# Side-chain requirements of an antibody Fv against a Bacillus HEAT repeat protein

The target is a HEAT repeat domain-containing protein from the Bacillus cereus group, and the sequence used may represent a single domain of it. The site is a largely helical surface in its C-terminal part, together with the short tail beyond the last helix. All structures and outcomes here are computed, so experiments might show different effects on binding.

Target sequence: MEELKKRLVSTNIIERDKAIEEIIKSDLLSLRGELINIIEHGPTYAKVGAAKAFSQIATEEDIDTLKRILKMKSWHIRVEAIHGIYKVCGADSAEELTPLLKDKAYGVRVEVEKILNQLAQEKYPLK

Starting Fv: VH: QVQLQQSGAELVKPGASVKLSCKASGYTFTLNEMQWVKQRPGQGLEWIGEIYPGLGNTNYNQKFKGKATLTVDTSSSTAYMQLSSLTSEDSAVYYCANLLLPSDYWGQGTTLTVSS VL: DVVMTQTPLSLPVSLGDQASISCRSSQSLLTSKYRTKLHWYLQKPGQSPKLLIYKVSNLKSGVPDRFSGSGSGTDFTLKISRVEAEDLGVYFCSQSQSDPYTFGGGTKLEIK

Folding the sequences together gives this model.
């Protein structure tokens, strides 16, 4: 646990990526608070990876935090929060994500469009 | 400035069919569900169904299956509802709407009168 | 289908009065998911319905804070703390939690 917290902010990209993968693979919810702390207050180079890990382990209790992350300046962080919203809200993600079709970042708009189409296919299965 | 502009009032005979239109502007038509709602004079509201214009997928209230057919023309950002085998029970105001909360955009309504 | 029953059907008031409208669903709208999809609309004469409150208690942007919504399970309430002339019309509750989406029969808020 303390070793993982250290690796999450390591300047070594390989160490950070391995820590992120380990947290996601093992669904380590005990690191929720540390991930949020890194996203909001950590070194810039570590924030996107922490957002990825947090979004992939997020549960329904994290919806308000994910919405807060959706408003951060980095569009890469906002994209990870979009994935978290999709994971947590499932079919209800359209309500939270559709306003982001007007997001200033092209990368955000493209990701939202992809998810909205995916949700429609899941909701209305064609044959 | 989202706008849903519906076609004009219709007066039709029992047994006929009618096709109502709803032209959308001010938002991404293909990525937003379009809802259709029936309101008889002095009555409540009935949800008819919805269509996802980008894929053409529909979901109908079972009560309206066989009565209503929802389609779109994405090149003109226009949704359509065809009502078949008309009876006096189909006389109503029909709304198209985009009801993805917290947003709600409604057309102005189209009055359909079915009369001999 | 989830039947939505509103009471009263007609609510005569004087301007400045409090108003309270009840909505009851035939099935519980409790969910293990995020939020109950129970909404309130106002329809003024000759107009389309307009959303006031979504998901029980959330005021739509631009709706005055004299409006509030509450409730859980099968029992929901819309309140207006001080009725103004612009509040007159027909109020509908609605559920979008299960198919088909359904509406209450309406409550007409009108001057005594």
């Amino acid at each position: 646990m303390e070793e993982l917290k250290k690796r999450l902010v390591s300047t070594n990209i390989i160490e950070r990526d391995k820590a992120i993968e380990e947290i996601i693979k093992s669904d380590l919810l005990s690191l929720r608070g540390e991930l949020i702390n890194i996203i909001e207050h950590g070194p810039t180079y570590a924030k996107v990876g922490a957002a990825k890990a947090f979004s992939q382990i997020a549960t329904e209790e994290d919806i308000d935090t994910l919405k807060r992350i959706l408003k951060m300046k980095s569009w890469h962080i906002r994209v990870e929060a979009i994935h978290g919203i999709y994971k947590v809200c499932g079919a209800d993600s359209a309500e939270e994500l559709t306003p982001l079709l007007k997001d200033k970042a092209y990368g955000v708009r493209v990701e939202v469009e992809k998810i909205l189409n995916q949700l429609a296919q899941e909701k209305y299965p064609l044959k | 400035q989202v706008q849903l502009q519906q076609s004009g009032a219709e007066l039709v005979k029992p047994g006929a069919s009618v096709k109502l239109s709803c032209k959308a502007s001010g938002y991404t038509f293909t990525l937003n569900e379009m809802q259709w709602v029936k309101q008889r004079p002095g009555q409540g509201l009935e949800w008819i169904g919805e269509i996802y214009p980008g894929l053409g997928n529909t979901n109908y209230n079972q009560k309206f299956k066989g009565k209503a057919t929802l389609t779109v023309d994405t090149s003109s950002s226009t949704a359509y509802m065809q009502l078949s085998s008309l009876t006096s029970e189909d006389s109503a105001v029909y709304y198209c709407a985009n009801l993805l909360l917290p947003s709600d955009y409604w057309g102005q309504g189209t009055t359909l009168t079915v009369s001999s | 289908d989830v039947v939505m029953t509103q009471t009263p059907l007609s609510l005569p008031v004087s301007l400045g009065d409090q108003a309270s409208i009840s909505c009851r669903s035939s099935q519980s709208l409790l969910t293990s998911k995020y939020r109950t999809k129970l909404h309130w609309y106002l329809q003024k004469p000759g107009q389309s319905p307009k959303l006031l409150i979504y998901k029980v208690s959330n005021l739509k942007s631009g709706v005055p804070d004299r409006f509030s919504g509450s409730g859980s399970g099968t029992d929901f309430t819309l309140k207006i703390s001080r009725v103004e002339a612009e509040d007159l019309g027909v109020y509908f509750c609605s559920q979008s939690q299960s198919d088909p989406y359904t509406f209450g029969g309406g409550t007409k808020l009108e001057i005594k």

Numbering is sequential along each chain and follows no antibody scheme. Binder residues carry the prefix VH or VL, and residues without a prefix belong to the target. Each round modifies the incumbent, the best design so far, and is judged against it.

In the starting model, VH CDR-H2 lies against Asn117, Ala120, Gln121 and Tyr124, while VH Glu33 and VH Glu50 form salt bridges with Lys123. VH Leu31 rests on Leu101 and Glu113, and VH Leu100 on Ala94, Glu95 and Thr98. Alongside, VL Lys37 pairs with Asp92 and VL Lys55 with Glu95.

## CDR-L1 and the edge of the site

The first round, VL Y34G, is predicted to be neutral. VL Tyr34 only grazes Ile63 and Asp64, and glycine has no lasting contact, although neighbouring VL Lys33 gains a hydrogen bond to the backbone of Val88. The ring appears to contribute little, and the starting design remains the incumbent.

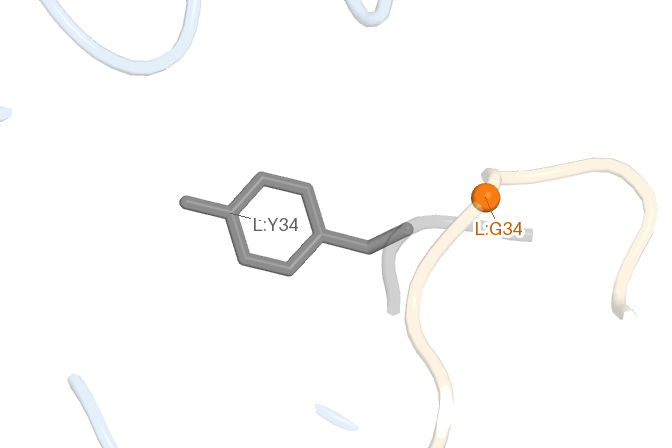
VL Y34G, with the old binder laid onto the new pose and no target residue near enough to draw; close-ups show the old side chain in gray, the new one in orange and target residues in blue. In every panel, a dashed line is a polar contact in that particular model; the text goes by what most predictions agree on, which may be fewer bonds.

## CDR-H2 and the last helix

With VH G26D + Y52W, predicted binding is far weaker. In the incumbent, VH Gly26 brushes Lys102, while VH Tyr52 hydrogen-bonds to Asn117 and packs against Ala120. The variant has no reliable pose, so its contacts cannot be read. Tryptophan may be too bulky to lie against the helix, but its effect cannot be separated from that of the aspartate.

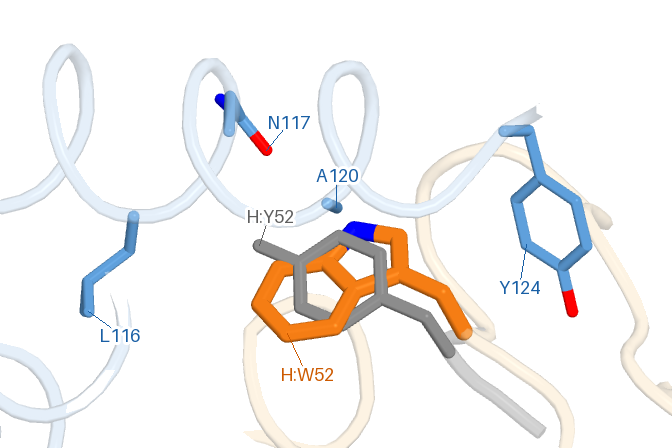
VH Y52W beside target residues Leu116, Asn117, Ala120 and Tyr124.

VH Y52I, made alone, is predicted to be strongly deleterious, and again the complex cannot be placed with confidence. Isoleucine is hydrophobic, but it is branched and offers neither a flat face for Ala120 nor a polar group for Asn117. Hydrophobicity alone seems insufficient here.

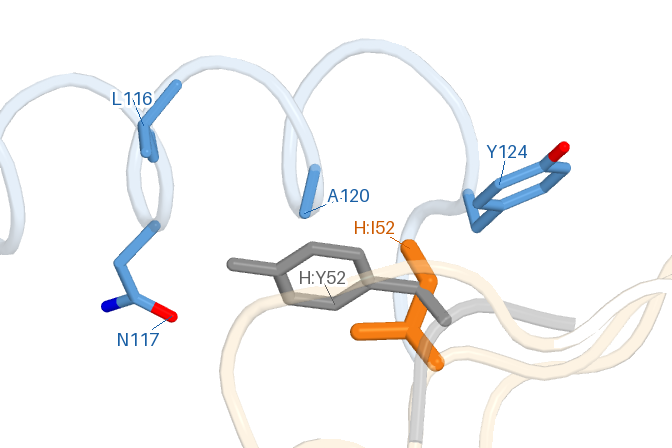
VH Y52I with Leu116, Asn117, Ala120 and Tyr124 of the target.

VH Y52H leaves predicted binding about the same. Histidine gives up the hydrogen bond to Asn117, keeps the packing on Ala120 and reaches Tyr124. Nearby contacts reshuffle: VH Glu50 and VH Asn59 lose their hold on Tyr124, while VH Glu33 gains packing against it, VH Leu31 against Leu116 and VH Leu55 against Ala120. Taken together, the variants suggest that a flat ring of moderate size matters more than that particular hydrogen bond. The incumbent keeps its tyrosine.

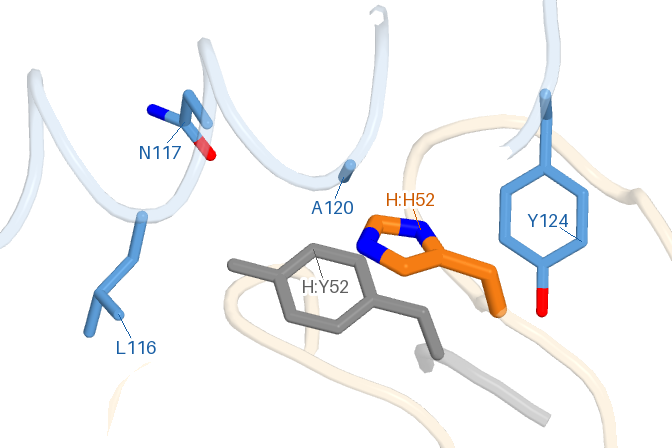
VH Y52H and target residues Leu116, Asn117, Ala120 and Tyr124.

The substitution VH N57L is predicted to boost binding. Asparagine packs only against Tyr124, whereas leucine also covers Ala120 and Gln121. In addition, VH Glu33 now packs on Lys123 and VH Leu55 on Asn117. A nonpolar side chain probably suits the alanine methyl group and the tyrosine ring better than an amide, which is costly to strip of water. This design becomes the incumbent.

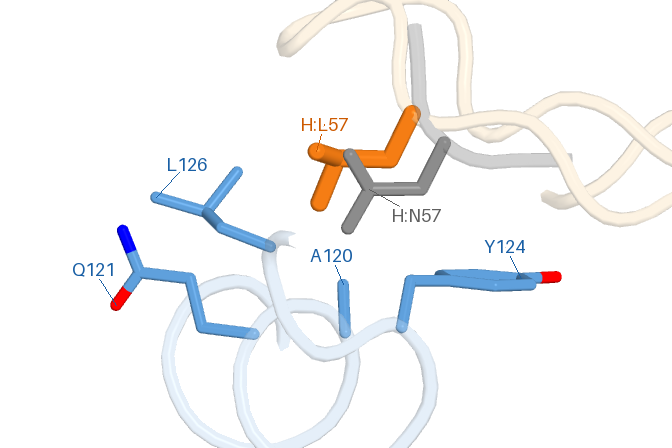
VH N57L among target residues Ala120, Gln121, Tyr124 and Leu126.

## CDR-H3 and the Glu95 patch

VH L101N is expected to hurt binding. VH Leu101 packs against Glu95, and asparagine makes only marginal contact there. Although glutamate is charged at its tip, its methylene groups provide a nonpolar surface, which leucine presumably covers better than a shorter, polar side chain.

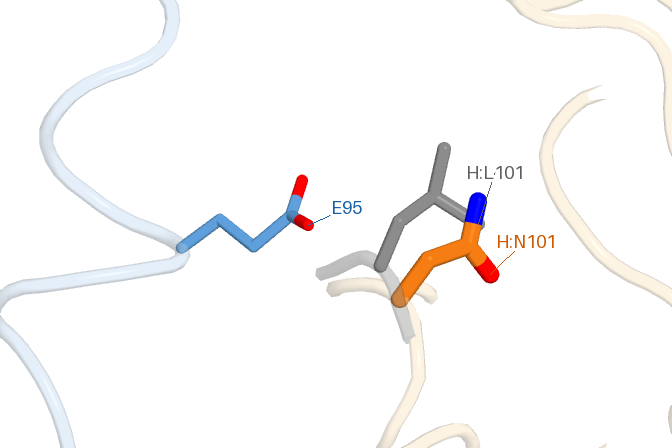
VH L101N next to Glu95 of the target.

The next round, VH L101G, is predicted to diminish binding. Glycine scarcely reaches Glu95, and the losses spread: VH Leu100 no longer packs on Ala94, VH Tyr52 on Asn117, or VH Leu57 on Gln121. Against this, VL Lys33 gains a contact with Glu60. The leucine may therefore help seat the Fv as well as supply its own packing.

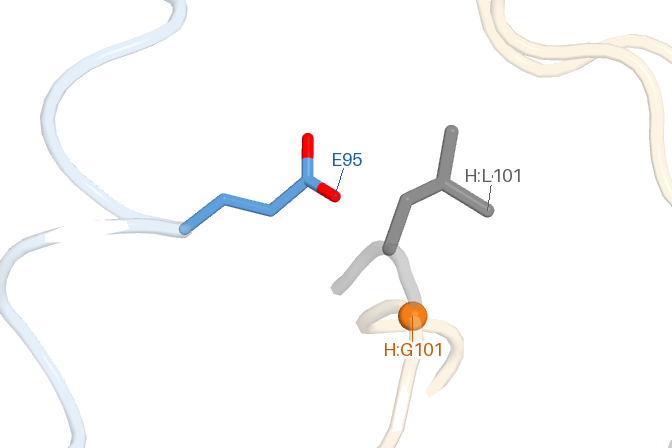
VH L101G with target residue Glu95.

VH L100F makes the Fv less likely to bind, by the model. VH Leu100 fits against Ala94, Glu95 and Thr98, but phenylalanine retains only a glancing contact with Glu95. The larger, rigid ring apparently cannot follow this helical surface as leucine does. Both CDR-H3 leucines stay in the incumbent.

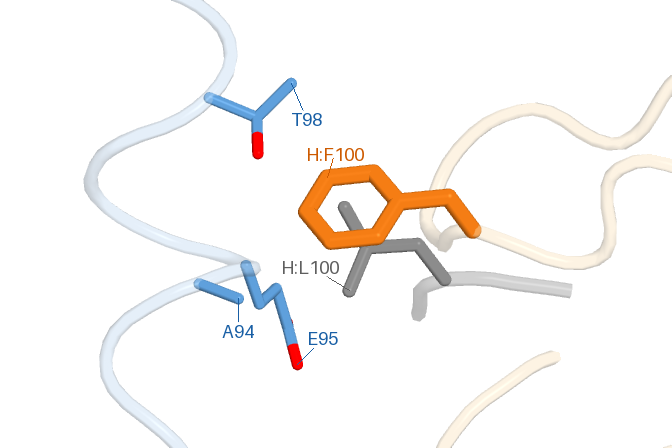
VH L100F facing target residues Ala94, Glu95 and Thr98.

## The surface around Tyr124

VH L57F is predicted to make little difference. Phenylalanine covers Ala120, Gln121 and Tyr124 just as leucine does. Elsewhere, VH Tyr52 loses its packing on Asn117, VH Leu55 its packing on Gln121, and VL Tyr101 its hydrogen bond to Lys123. The position seems to accept either hydrophobic side chain without rewarding extra bulk, and leucine is retained.

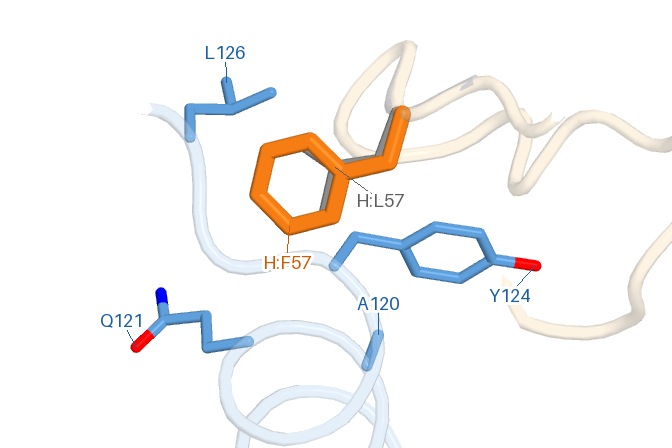
VH L57F with Ala120, Gln121, Tyr124 and Leu126 of the target.

For VH N59S, predicted binding is essentially unchanged. Serine packs against Tyr124 as asparagine does, which suggests that either small polar residue can serve at this edge of the ring. The incumbent stands.

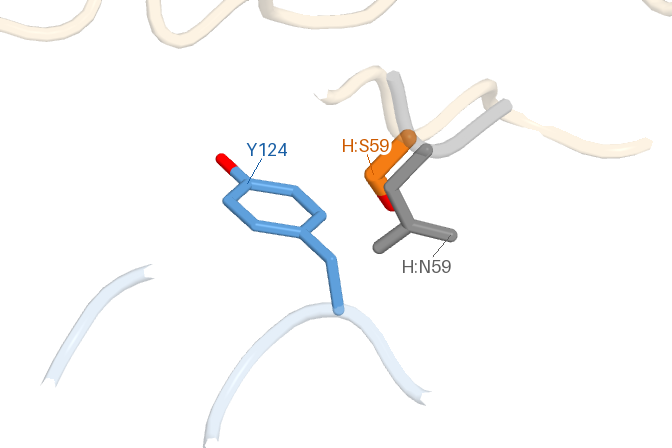
VH N59S beside target residue Tyr124.

The pair VH L57F + L101W is predicted to be deleterious. VH Phe57 behaves as before, keeping its partners while the contacts of VH Leu55 with Gln121 and VL Tyr101 with Lys123 disappear. VH Trp101 makes only faint contact with Glu95. Because VH L57F is neutral alone, the tryptophan is the likely cause. Smaller, polar and larger replacements all lose leucine's packing on Glu95, pointing to a requirement for matching shape. The pair is not carried forward.

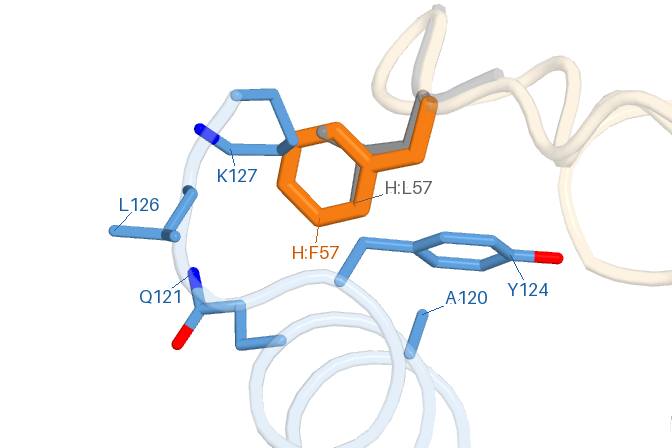
VH L57F near target residues Ala120, Gln121, Tyr124, Leu126 and Lys127.

## Charged residues across the interface

With VL Y34R + Y101R, predicted binding is stronger. In the incumbent, VL Tyr34 packs on Ile63 and VL Tyr101 hydrogen-bonds to Lys123, yet neither arginine holds a persistent contact with the target. The contacts therefore do not explain the gain. Longer-range attraction to acidic residues such as Glu60 and Asp64 is conceivable, but neither substitution can be credited individually. Both enter the new incumbent.

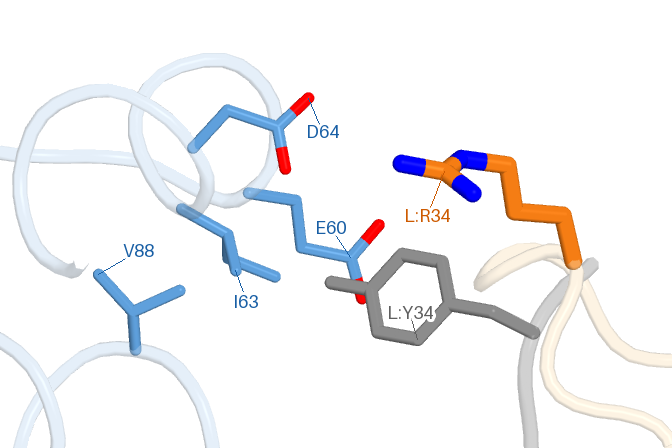
VL Y34R with target residues Glu60, Ile63, Asp64 and Val88.

VH G54K is predicted to be neutral. Glycine has no regular partner, whereas lysine forms a salt bridge with Glu113. VH Thr28 also gains packing on Leu101, but VH Tyr52 loses a hydrogen bond to the backbone of Leu116. These changes may cancel, and a salt bridge exposed to water often yields little. The incumbent keeps glycine.

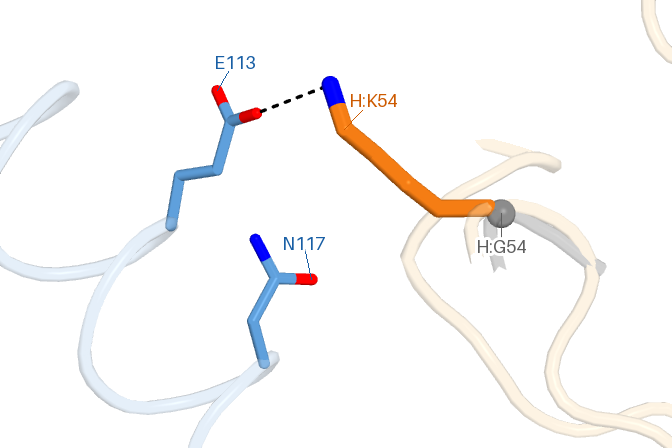
VH G54K alongside Glu113 and Asn117 of the target.

VH E33F is expected to help binding. The glutamate packs and forms a salt bridge with Lys123 and hydrogen-bonds to Tyr124. Phenylalanine exchanges the polar interactions for packing across Ala120, Lys123 and Tyr124. VH Leu57 shifts from Tyr124 to Leu126, and VH Asn59 gains a hydrogen bond to Tyr124. Since VH Glu50 still pairs with Lys123, a second carboxylate is plausibly worth less than a ring covering the surrounding nonpolar surface. The substitution is carried forward.

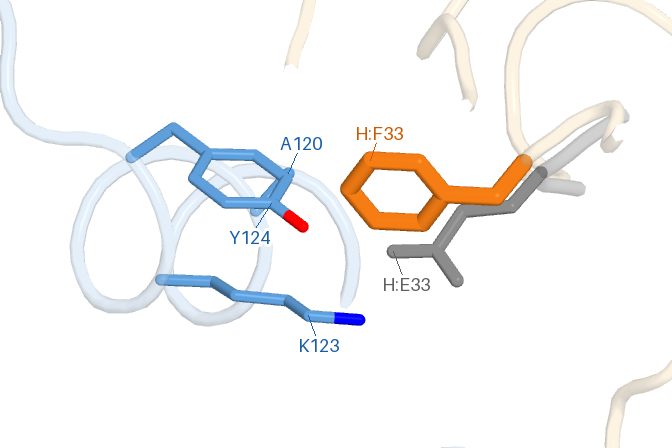
VH E33F with target residues Ala120, Lys123 and Tyr124.

## The interface as a whole

The best design overall combines VH E33F + N57L with VL Y34R + Y101R. Its interface is modelled with confidence, and its predicted binding is far stronger than that of the starting Fv.

Final Fv: VH: QVQLQQSGAELVKPGASVKLSCKASGYTFTLNFMQWVKQRPGQGLEWIGEIYPGLGLTNYNQKFKGKATLTVDTSSSTAYMQLSSLTSEDSAVYYCANLLLPSDYWGQGTTLTVSS VL: DVVMTQTPLSLPVSLGDQASISCRSSQSLLTSKRRTKLHWYLQKPGQSPKLLIYKVSNLKSGVPDRFSGSGSGTDFTLKISRVEAEDLGVYFCSQSQSDPRTFGGGTKLEIK

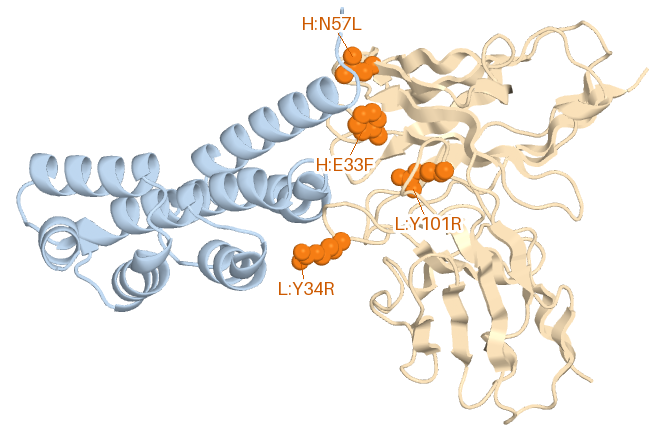
The whole final complex, with the target in pale blue, the binder in pale orange and side chains that differ from the start as orange spheres.

The predictions favor hydrophobic coverage of the last helix and tail, around Ala120, Lys123, Tyr124 and Leu126, by phenylalanine at VH 33 and leucine or phenylalanine at VH 57. They favor a moderate, flat ring at VH 52, either tyrosine or histidine, and leucines at VH 100 and VH 101 for the Glu95 patch. Asparagine and serine both serve at VH 59.

Salt bridges from VH Glu50 to Lys123, VL Lys37 to Asp92 and VL Lys55 to Glu95 persist, as does the packing of VH Leu31 and VH Leu55, although none of these positions is varied. Arginines at VL 34 and VL 101 are favored as a pair, for reasons the contacts leave open.

The models argue against isoleucine at VH 52, against tryptophan there at least when combined with VH Asp26, and against making the CDR-H3 leucines bulkier or VH Leu101 smaller or polar. An added salt bridge to Glu113 brings no predicted advantage, so well-fitted nonpolar packing is the better-supported route on this surface.